# Mutating an antibody against a bacterial ferredoxin subunit

The target is the ferredoxin subunit of a non-heme iron oxygenase from Gammaproteobacteria.

Target sequence: MTSKTPGKKPAEPLGEFTRFCPLADVPAGTRKALKMGDSWVLVINANDRLFAVAGLCSHQAKPLLNGRVRNCRITCPVHGARFDLATGEALDLPATKPIATYDLRVVDGWIEVCL

Its site combined a hydrophobic patch (Leu23, Ala24, Val26, Pro27 and nearby Val106) with a polar turn (Asn47, Asp48, Arg49). The binder was an antibody Fv, numbered sequentially along each chain.

Starting design: VH: QVQLQESGPGLVAPSQSLSITCTVSGFSLTDYVVNWVRQPPGKGLEWLGMIWNEGDTYYNSALKSRLSISKDNSKSQVFLKMNSLHTDDTARYYCARQQFKALDYWGQGTTVTVSS VL: DIVLTQSPASLSASVGETVTITCRASGNANDLVAWYQQKQGKSPQLLVYYATTLADGVPSRFSGSGSGTQYSLKINSLQPDDFGSYYCQHQDDISTFGGGTKLEIK

Predicted starting complex, target first:
Amino acid sequence: MTSKTPGKKPAEPLGEFTRFCPLADVPAGTRKALKMGDSWVLVINANDRLFAVAGLCSHQAKPLLNGRVRNCRITCPVHGARFDLATGEALDLPATKPIATYDLRVVDGWIEVCL
Amino acid sequence: QVQLQESGPGLVAPSQSLSITCTVSGFSLTDYVVNWVRQPPGKGLEWLGMIWNEGDTYYNSALKSRLSISKDNSKSQVFLKMNSLHTDDTARYYCARQQFKALDYWGQGTTVTVSS
Amino acid sequence: DIVLTQSPASLSASVGETVTITCRASGNANDLVAWYQQKQGKSPQLLVYYATTLADGVPSRFSGSGSGTQYSLKINSLQPDDFGSYYCQHQDDISTFGGGTKLEIK
Repeated sequence: MTSKTPGKKPAEPLGEFTRFCPLADVPAGTRKALKMGDSWVLVINANDRLFAVAGLCSHQAKPLLNGRVRNCRITCPVHGARFDLATGEALDLPATKPIATYDLRVVDGWIEVCL
Repeated sequence: QVQLQESGPGLVAPSQSLSITCTVSGFSLTDYVVNWVRQPPGKGLEWLGMIWNEGDTYYNSALKSRLSISKDNSKSQVFLKMNSLHTDDTARYYCARQQFKALDYWGQGTTVTVSS
Repeated sequence: DIVLTQSPASLSASVGETVTITCRASGNANDLVAWYQQKQGKSPQLLVYYATTLADGVPSRFSGSGSGTQYSLKINSLQPDDFGSYYCQHQDDISTFGGGTKLEIK
């Protein structure tokens, strides 16, 4: 018998994972952005590590999709602010606030994201 | 077509150093992580280490004091160096490309024999 | 560091049989488990990644399963070409292999 019983945990609500895309769509060195509910979500495969972050820069809400990724950091292509992909931390002016990061998992060949 | 090919010295004396070159084609070392794995004769696979796109390296904790992995992206080459060889380091040495936390393409391997 | 205990170490089976090979991790592997086949004298070939996803070109009679600390590779309807050695691997920032399973014709 191999059932999980997640309802026995603390009363605080558990995050809900939603399918984002097939894992095979995001091979090493690539990324994909999708709108999930009211939020743009950017999934990035950097150094064969998957990250899920806000699709918009925290400075003036500009798209991050085409930002350069290096050393697990993404550069906003409009204003040049960098963000750490693991933490969302803003690393350079003009951005001073972090971008959202989301929990991510791979289940049955799909990337799933928890907003 | 993705290919990896190892080239090594064949025979090396104990206490000396091993250098092996992995030449890759069909993909860029700026996009993929490359791993080194060895297999002693008649035994299982042993992970040695990996090198990330930007050059950061990770090593098998039991071997890391003797290992050095480097690369030259422009030559499509990854290098393995192992110091202070023992006869127990006799093995077939492989390089392999990483994708989705697995090794999807392997070289044919090169045999290194450590003996007097 | 995660240690993988693979069992059995060797297994004899006939063509047409179904076999299962197991891989137990010393801690939660988070489905970062791959399976490889190695035929005599050849390089390993990837069968399964992320615990359950078949690699391109791998026949559907191979399947991976498991979660947490317990993972399995199942081979249905063994073919003559399936005999050889099988390895599990956990891959994160560092990697480890299981000890291997030699699958021999009975």

All structures and outcomes here were computed from models of the interface, and none was measured. Each variant was compared with the parent, the best design so far.

## Light-chain Leu31, Asn50 and Gln93

The first variant had light-chain leucine in place of Asp31, asparagine in place of Tyr50 and glutamine in place of Asp93. Asp31 had no steady contact, Tyr50 lay against target Leu23 and Val106, and Asp93 formed a salt bridge with target Arg49.

Predicted affinity decreased. No reliable pose emerged, but losing both an aromatic ring and a charge pair may have contributed.

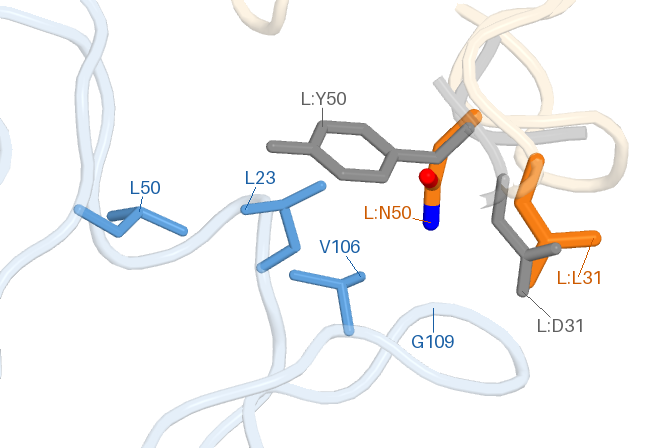
Light-chain Asn50 and Leu31 near target Leu23 and Val106, with old side chains gray, new ones orange and target residues blue. Throughout, dashed lines are the polar contacts of just the one model drawn; the text goes by what most predictions agree on, which may be fewer bonds.

## Heavy-chain Trp31, Tyr52 and Gln100

The heavy chain took tryptophan in place of Asp31, tyrosine in place of Trp52 and glutamine in place of Phe100. On the target, Asp31 grazed Ala28 and Gly29, and Trp52 rested on Asn47 and Arg49. Phe100 covered Leu23, Ala24, Val26 and Pro27, with a backbone hydrogen bond to Asp48.

This was predicted to weaken binding greatly, and the pose was uncertain. Polar glutamine probably suited the hydrophobic patch poorly.

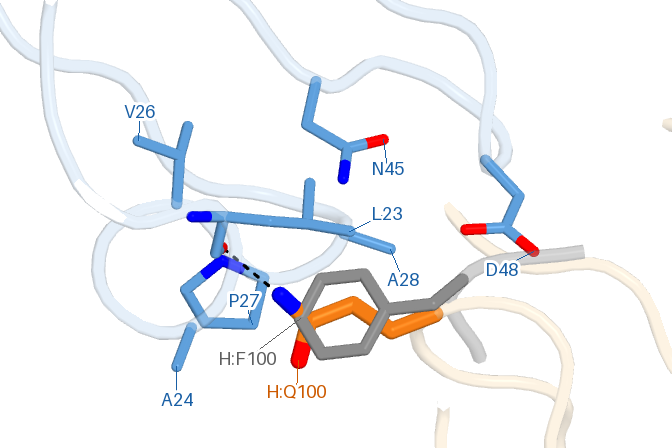
Heavy-chain Gln100 with target Leu23, Val26 and Pro27.

## Heavy-chain Ser31, Asn52 and Ile53

Next came heavy-chain serine in place of Asp31, asparagine in place of Trp52 and isoleucine in place of Asn53. Like Trp52, Asn53 touched target Asn47, also bonding to it through the backbone.

The combination was predicted to strengthen binding and became the parent. Ser31 grazed target Ala28, Asn52 and Ile53 both rested on Asn47, and the backbone bond survived. Heavy-chain Glu54 added a backbone bond to Asn47, while light-chain Thr52 and Thr53 bonded to the backbones of target Asp108 and Gly109. Some packing by heavy-chain Tyr32, Val33 and Glu54 disappeared. The antibody may have settled differently, though no single mutation can be credited.

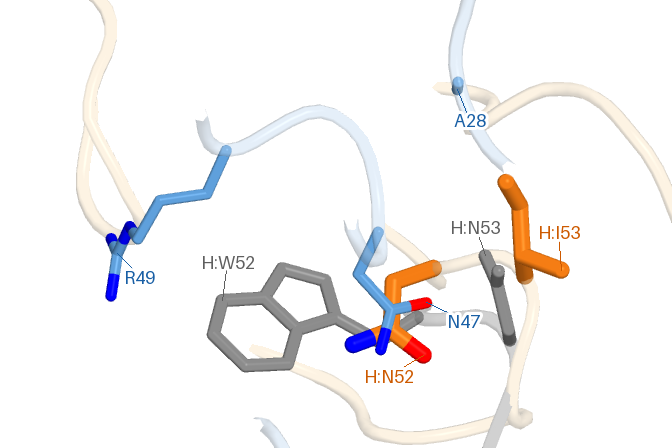
Heavy-chain Ile53 and Asn52 with target Asn47 and Arg49.

## Heavy-chain His52 and Gln54, light-chain Ser52

This variant carried heavy-chain histidine in place of Asn52 and glutamine in place of Glu54, plus light-chain serine in place of Thr52. Asn52 touched target Asn47, Glu54 hydrogen-bonded to Asn47 and the Asn71 backbone, and Thr52 bonded to Asp108.

Predicted affinity fell sharply, with no dependable pose. Even similar side chains may have upset these directional bonds.

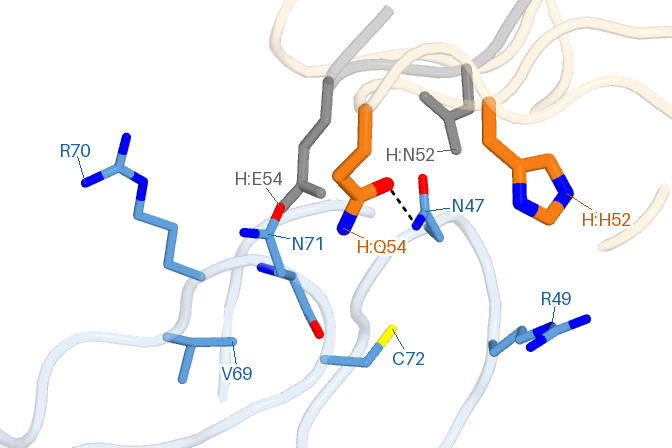
Heavy-chain Gln54 and His52 with target Asn47 and Asn71.

## Heavy-chain Tyr99 and Val100, light-chain Glu93

Heavy-chain tyrosine in place of Gln99 and valine in place of Phe100 accompanied light-chain glutamate in place of Asp93. In this parent, Gln99 only brushed target Asp48 and Asp93 only brushed Arg49, whereas Phe100 covered the hydrophobic patch.

The mutations were expected to reduce affinity substantially. The pose was unresolved, but valine may have been too short to span the patch.

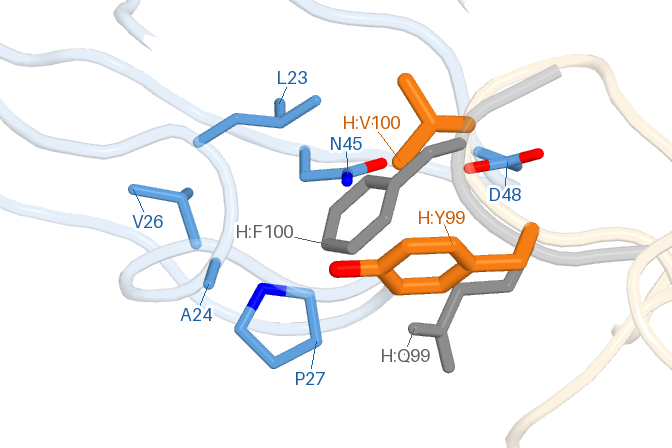
Heavy-chain Val100 and Tyr99, overlaid on the parent's pose, with target Leu23, Pro27 and Asp48.

## Heavy-chain Leu53, Ala98 and Leu100

Here the heavy chain had leucine in place of Ile53, alanine in place of Gln98 and leucine in place of Phe100. Those residues had engaged target Asn47, Asp48 and the hydrophobic patch, respectively.

Binding was predicted to weaken markedly, without a trustworthy pose. Alanine cannot make Gln98's side-chain hydrogen bonds, and leucine lacks a flat ring, so either loss could have mattered.

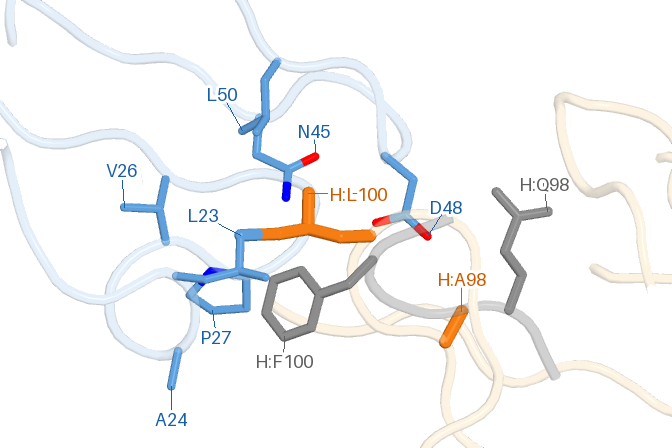
Heavy-chain Leu100 and Ala98 with target Leu23, Val26 and Asp48.

## Heavy-chain Glu98 and Tyr100, light-chain Tyr92

The mutations were heavy-chain glutamate in place of Gln98 and tyrosine in place of Phe100, with light-chain tyrosine in place of Asp92. Gln98 hydrogen-bonded to target Asp48, Phe100 sat on the patch, and Asp92 had no lasting contact.

Predicted affinity dropped steeply, and placement was uncertain. Glutamate might have repelled Asp48, or the hydroxyl of Tyr100 might have fitted badly.

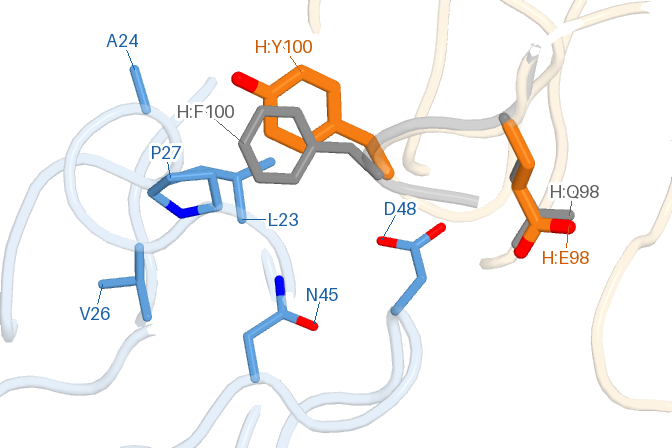
Heavy-chain Tyr100 and Glu98, overlaid on the parent's pose, with target Val26 and Asp48.

## Heavy-chain Asp101, light-chain Trp50 and Asn93

Heavy-chain aspartate in place of Lys101 joined light-chain tryptophan in place of Tyr50 and asparagine in place of Asp93. On the target, Lys101 made a backbone bond to Asp48, Tyr50 contacted Leu23 and Val106, and Asp93 skimmed Arg49.

A large loss of affinity was predicted. With no settled pose, added negative charge near Asp48 and crowding by tryptophan remained only possibilities.

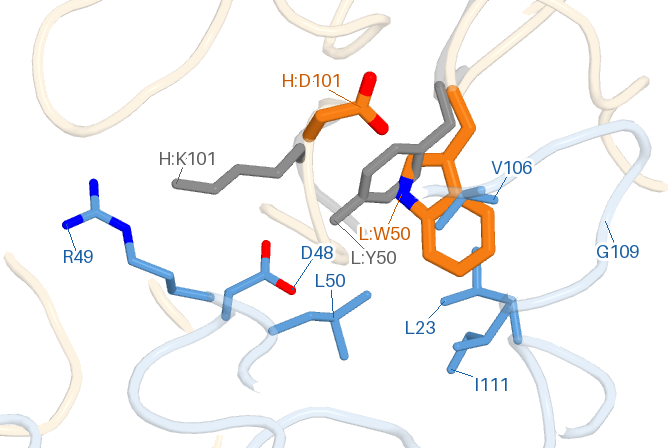
Light-chain Trp50 and heavy-chain Asp101, overlaid on the parent's pose, with target Leu23, Asp48 and Val106.

## Heavy-chain Ser54, light-chain Asp49 and Trp53

This design had heavy-chain serine in place of Glu54, with light-chain aspartate in place of Tyr49 and tryptophan in place of Thr53. Glu54 bonded to target Asn47 and Asn71, framework Tyr49 leaned on Leu23, and Thr53 bonded to Gly109.

It was predicted to weaken binding severely and gave no clear pose. Serine probably lacked glutamate's reach, and aspartate is a poor partner for leucine.

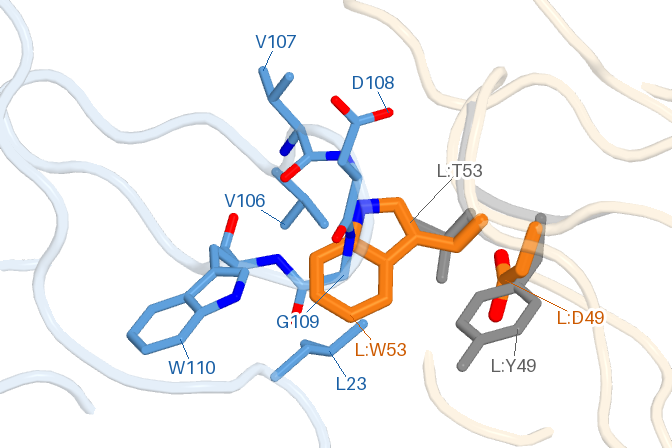
Light-chain Trp53 and Asp49, overlaid on the parent's pose, with target Leu23 and Gly109.

## Heavy-chain Val100, light-chain Phe50 and Gln93

Heavy-chain valine in place of Phe100 returned, now with light-chain phenylalanine in place of Tyr50 and glutamine in place of Asp93. Both original rings touched target Leu23, and Asp93 grazed Arg49.

Predicted affinity decreased greatly, and the pose was unreliable. Valine may again have left the patch underfilled, although its effect was never isolated.

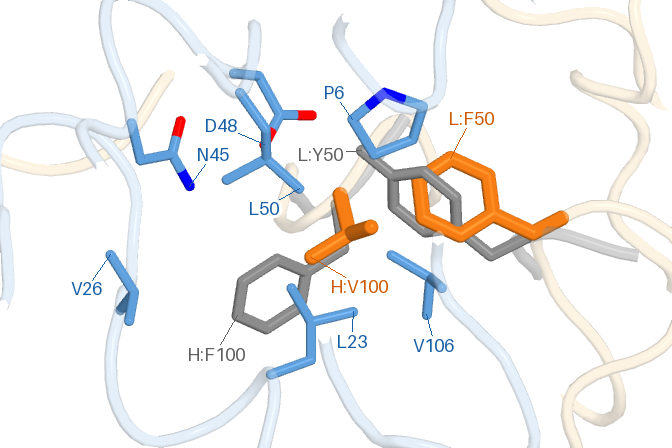
Heavy-chain Val100 and light-chain Phe50 with target Leu23, Val26 and Val106.

## Heavy-chain Gln52, Glu99 and Arg101

The heavy chain received glutamine in place of Asn52, glutamate in place of Gln99 and arginine in place of Lys101. Asn52 touched target Asn47, and the other two met Asp48.

This was expected to reduce affinity considerably. Gln52 still touched Asn47, and Glu99 grazed Pro27, Ala28 and Asp48. Arg101 kept the backbone bond and lay against Asp48, but approached target Arg49. Repulsion between the arginines, or between Glu99 and Asp48, may have been responsible.

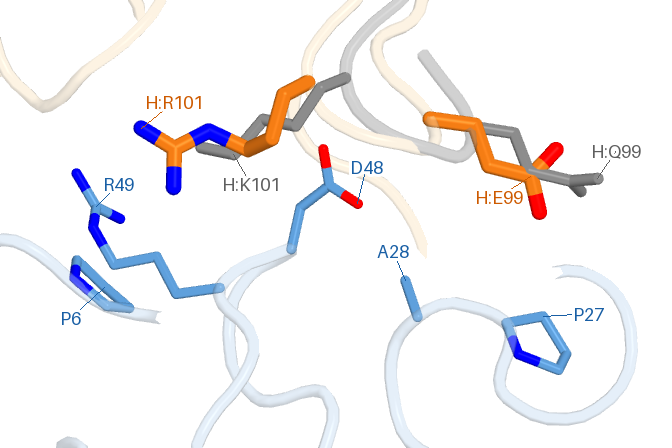
Heavy-chain Arg101 and Glu99 with target Asp48 and Arg49.

## Heavy-chain Arg54 and Ser100, light-chain Gln53

Heavy-chain arginine in place of Glu54 and serine in place of Phe100 came with light-chain glutamine in place of Thr53. The originals met target Asn47 and Asn71, the hydrophobic patch, and Gly109, respectively.

Predicted binding was far weaker, with no convincing pose. Small, polar serine presumably left the patch exposed.

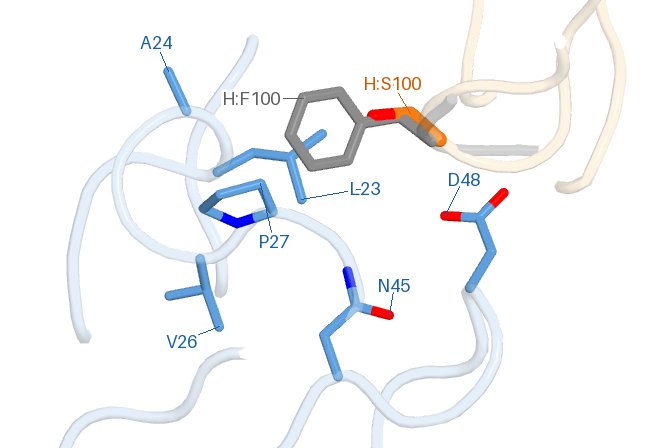
Heavy-chain Ser100, overlaid on the parent's pose, with target Leu23, Val26 and Pro27.

## Heavy-chain Asp52 and Glu99, light-chain Gly92

This variant had heavy-chain aspartate in place of Asn52 and glutamate in place of Gln99, plus light-chain glycine in place of Asp92. Asn52 rested on target Asn47, Gln99 brushed Asp48, and Asp92 had no steady partner.

Affinity was predicted to decrease sharply. The pose was doubtful, but extra acids near Asp48 may have been unfavorable.

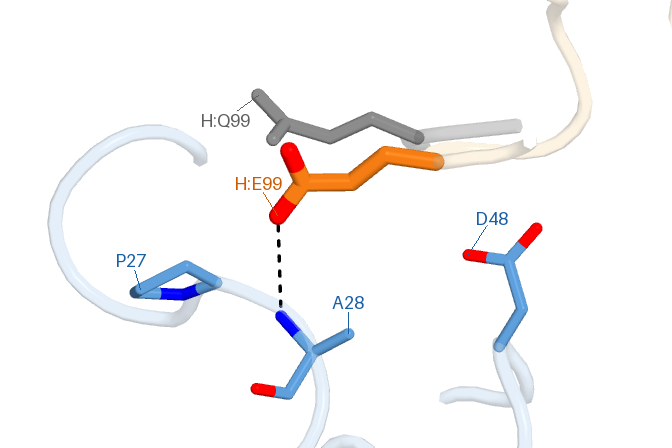
Heavy-chain Glu99 with target Pro27, Ala28 and Asp48.

## Heavy-chain Asn31 and Arg54, light-chain Glu50

Heavy-chain asparagine in place of Ser31 and arginine in place of Glu54 were combined with light-chain glutamate in place of Tyr50. Ser31 skimmed target Ala28, Glu54 bonded to Asn47 and Asn71, and Tyr50 covered Leu23 and Val106.

Together they were predicted to weaken binding greatly, leaving the pose undetermined. Arginine's side chain cannot accept hydrogen bonds as glutamate's does, and Glu50 probably put charge against a nonpolar surface.

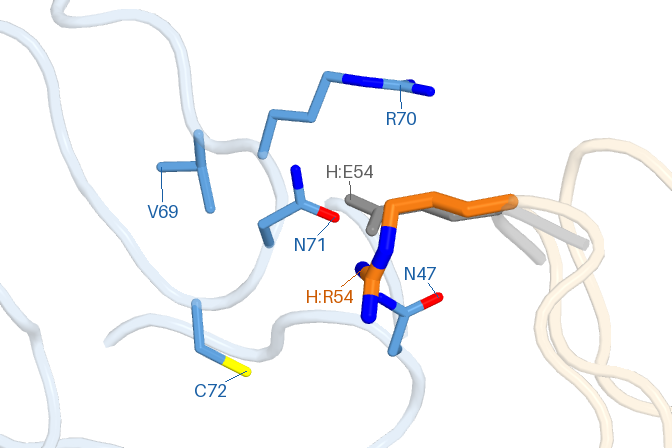
Heavy-chain Arg54, overlaid on the parent's pose, with target Asn47, Arg70 and Asn71.

## Heavy-chain Asn104, light-chain Gly31 and Lys32

Heavy-chain asparagine in place of Asp104 accompanied light-chain glycine in place of Asp31 and lysine in place of Leu32. None of the originals touched the target steadily.

The mutations were expected to enhance affinity, and this variant became the parent. The new residues also lacked steady contacts, although heavy-chain Lys101 gained a hydrogen bond to the target Asp48 backbone. Direct contacts did not explain the gain; a more positive charge may have suited target Asp48 and Asp108.

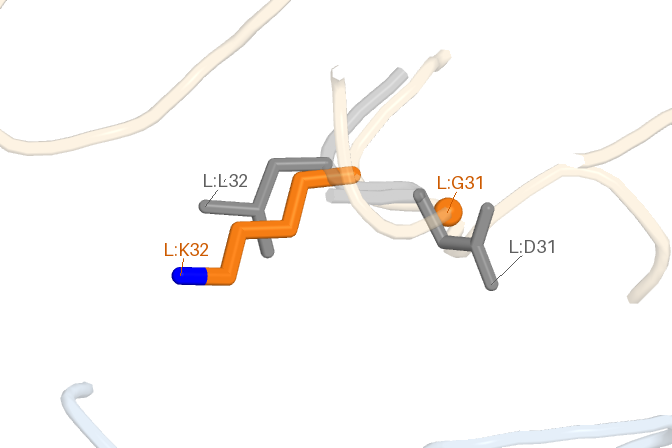
Light-chain Lys32 and Gly31, with no target residue close enough to draw.

## Heavy-chain Trp52, light-chain Ser52 and Asn53

Heavy-chain tryptophan in place of Asn52 restored the starting residue, alongside light-chain serine in place of Thr52 and asparagine in place of Thr53. Asn52 touched target Asn47, Thr52 hydrogen-bonded to Asp108, and Thr53 bonded to and rested on Gly109.

Predicted affinity decreased, so the parent was kept. Trp52 reached target Asn47, Arg49 and Cys72, and heavy-chain Val33 regained Asn47. However, Ser52 only grazed Asp108, and Asn53 kept its bond to Gly109 without the packing. Those light-chain losses may have outweighed the broader heavy-chain contact.

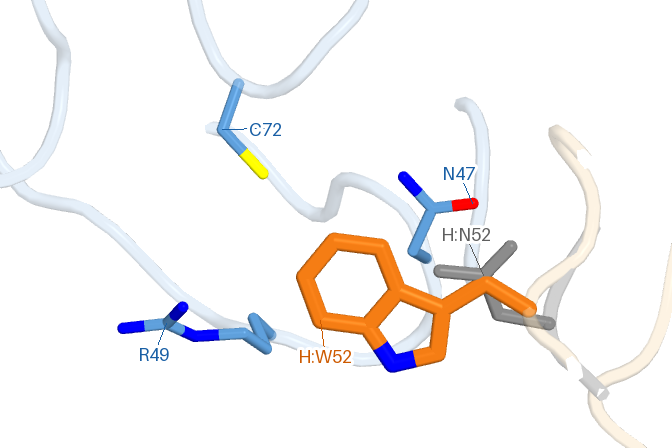
Heavy-chain Trp52 with target Asn47, Arg49 and Cys72.

## The final design and what the target wants

The best design carried heavy-chain Ser31, Asn52, Ile53 and Asn104 with light-chain Gly31 and Lys32. It was predicted to bind far more strongly than the start, with moderate confidence in its interface.

Final design: VH: QVQLQESGPGLVAPSQSLSITCTVSGFSLTSYVVNWVRQPPGKGLEWLGMINIEGDTYYNSALKSRLSISKDNSKSQVFLKMNSLHTDDTARYYCARQQFKALNYWGQGTTVTVSS VL: DIVLTQSPASLSASVGETVTITCRASGNANGKVAWYQQKQGKSPQLLVYYATTLADGVPSRFSGSGSGTQYSLKINSLQPDDFGSYYCQHQDDISTFGGGTKLEIK

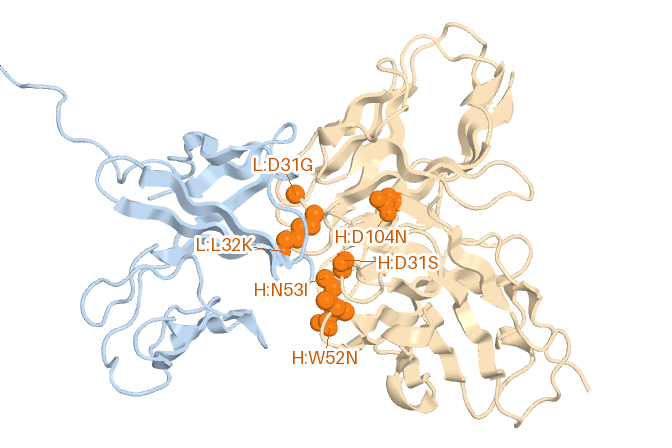
The final complex, with the target pale blue, the antibody pale orange and mutated side chains as orange spheres.

The predictions favored aromatic cover for the target's hydrophobic patch: heavy-chain Phe100 across Leu23 to Pro27, with light-chain Tyr49 and Tyr50 on Leu23. Every variant replacing Phe100 had much lower predicted affinity, though each carried other mutations.

At the target's polar turn, they favored compact heavy-chain Asn52 and Ile53 against Asn47, Glu54 bonding to Asn47 and Asn71, and Gln98 and Lys101 bonding to Asp48. In the light chain, they favored Asp93 paired with target Arg49, and threonines at 52 and 53 bonding to Asp108 and Gly109.

They disfavored variants with smaller or polar groups on the patch, new acids beside target Asp48, or arginine near Arg49. The gains came from keeping the central side chains and changing those around them.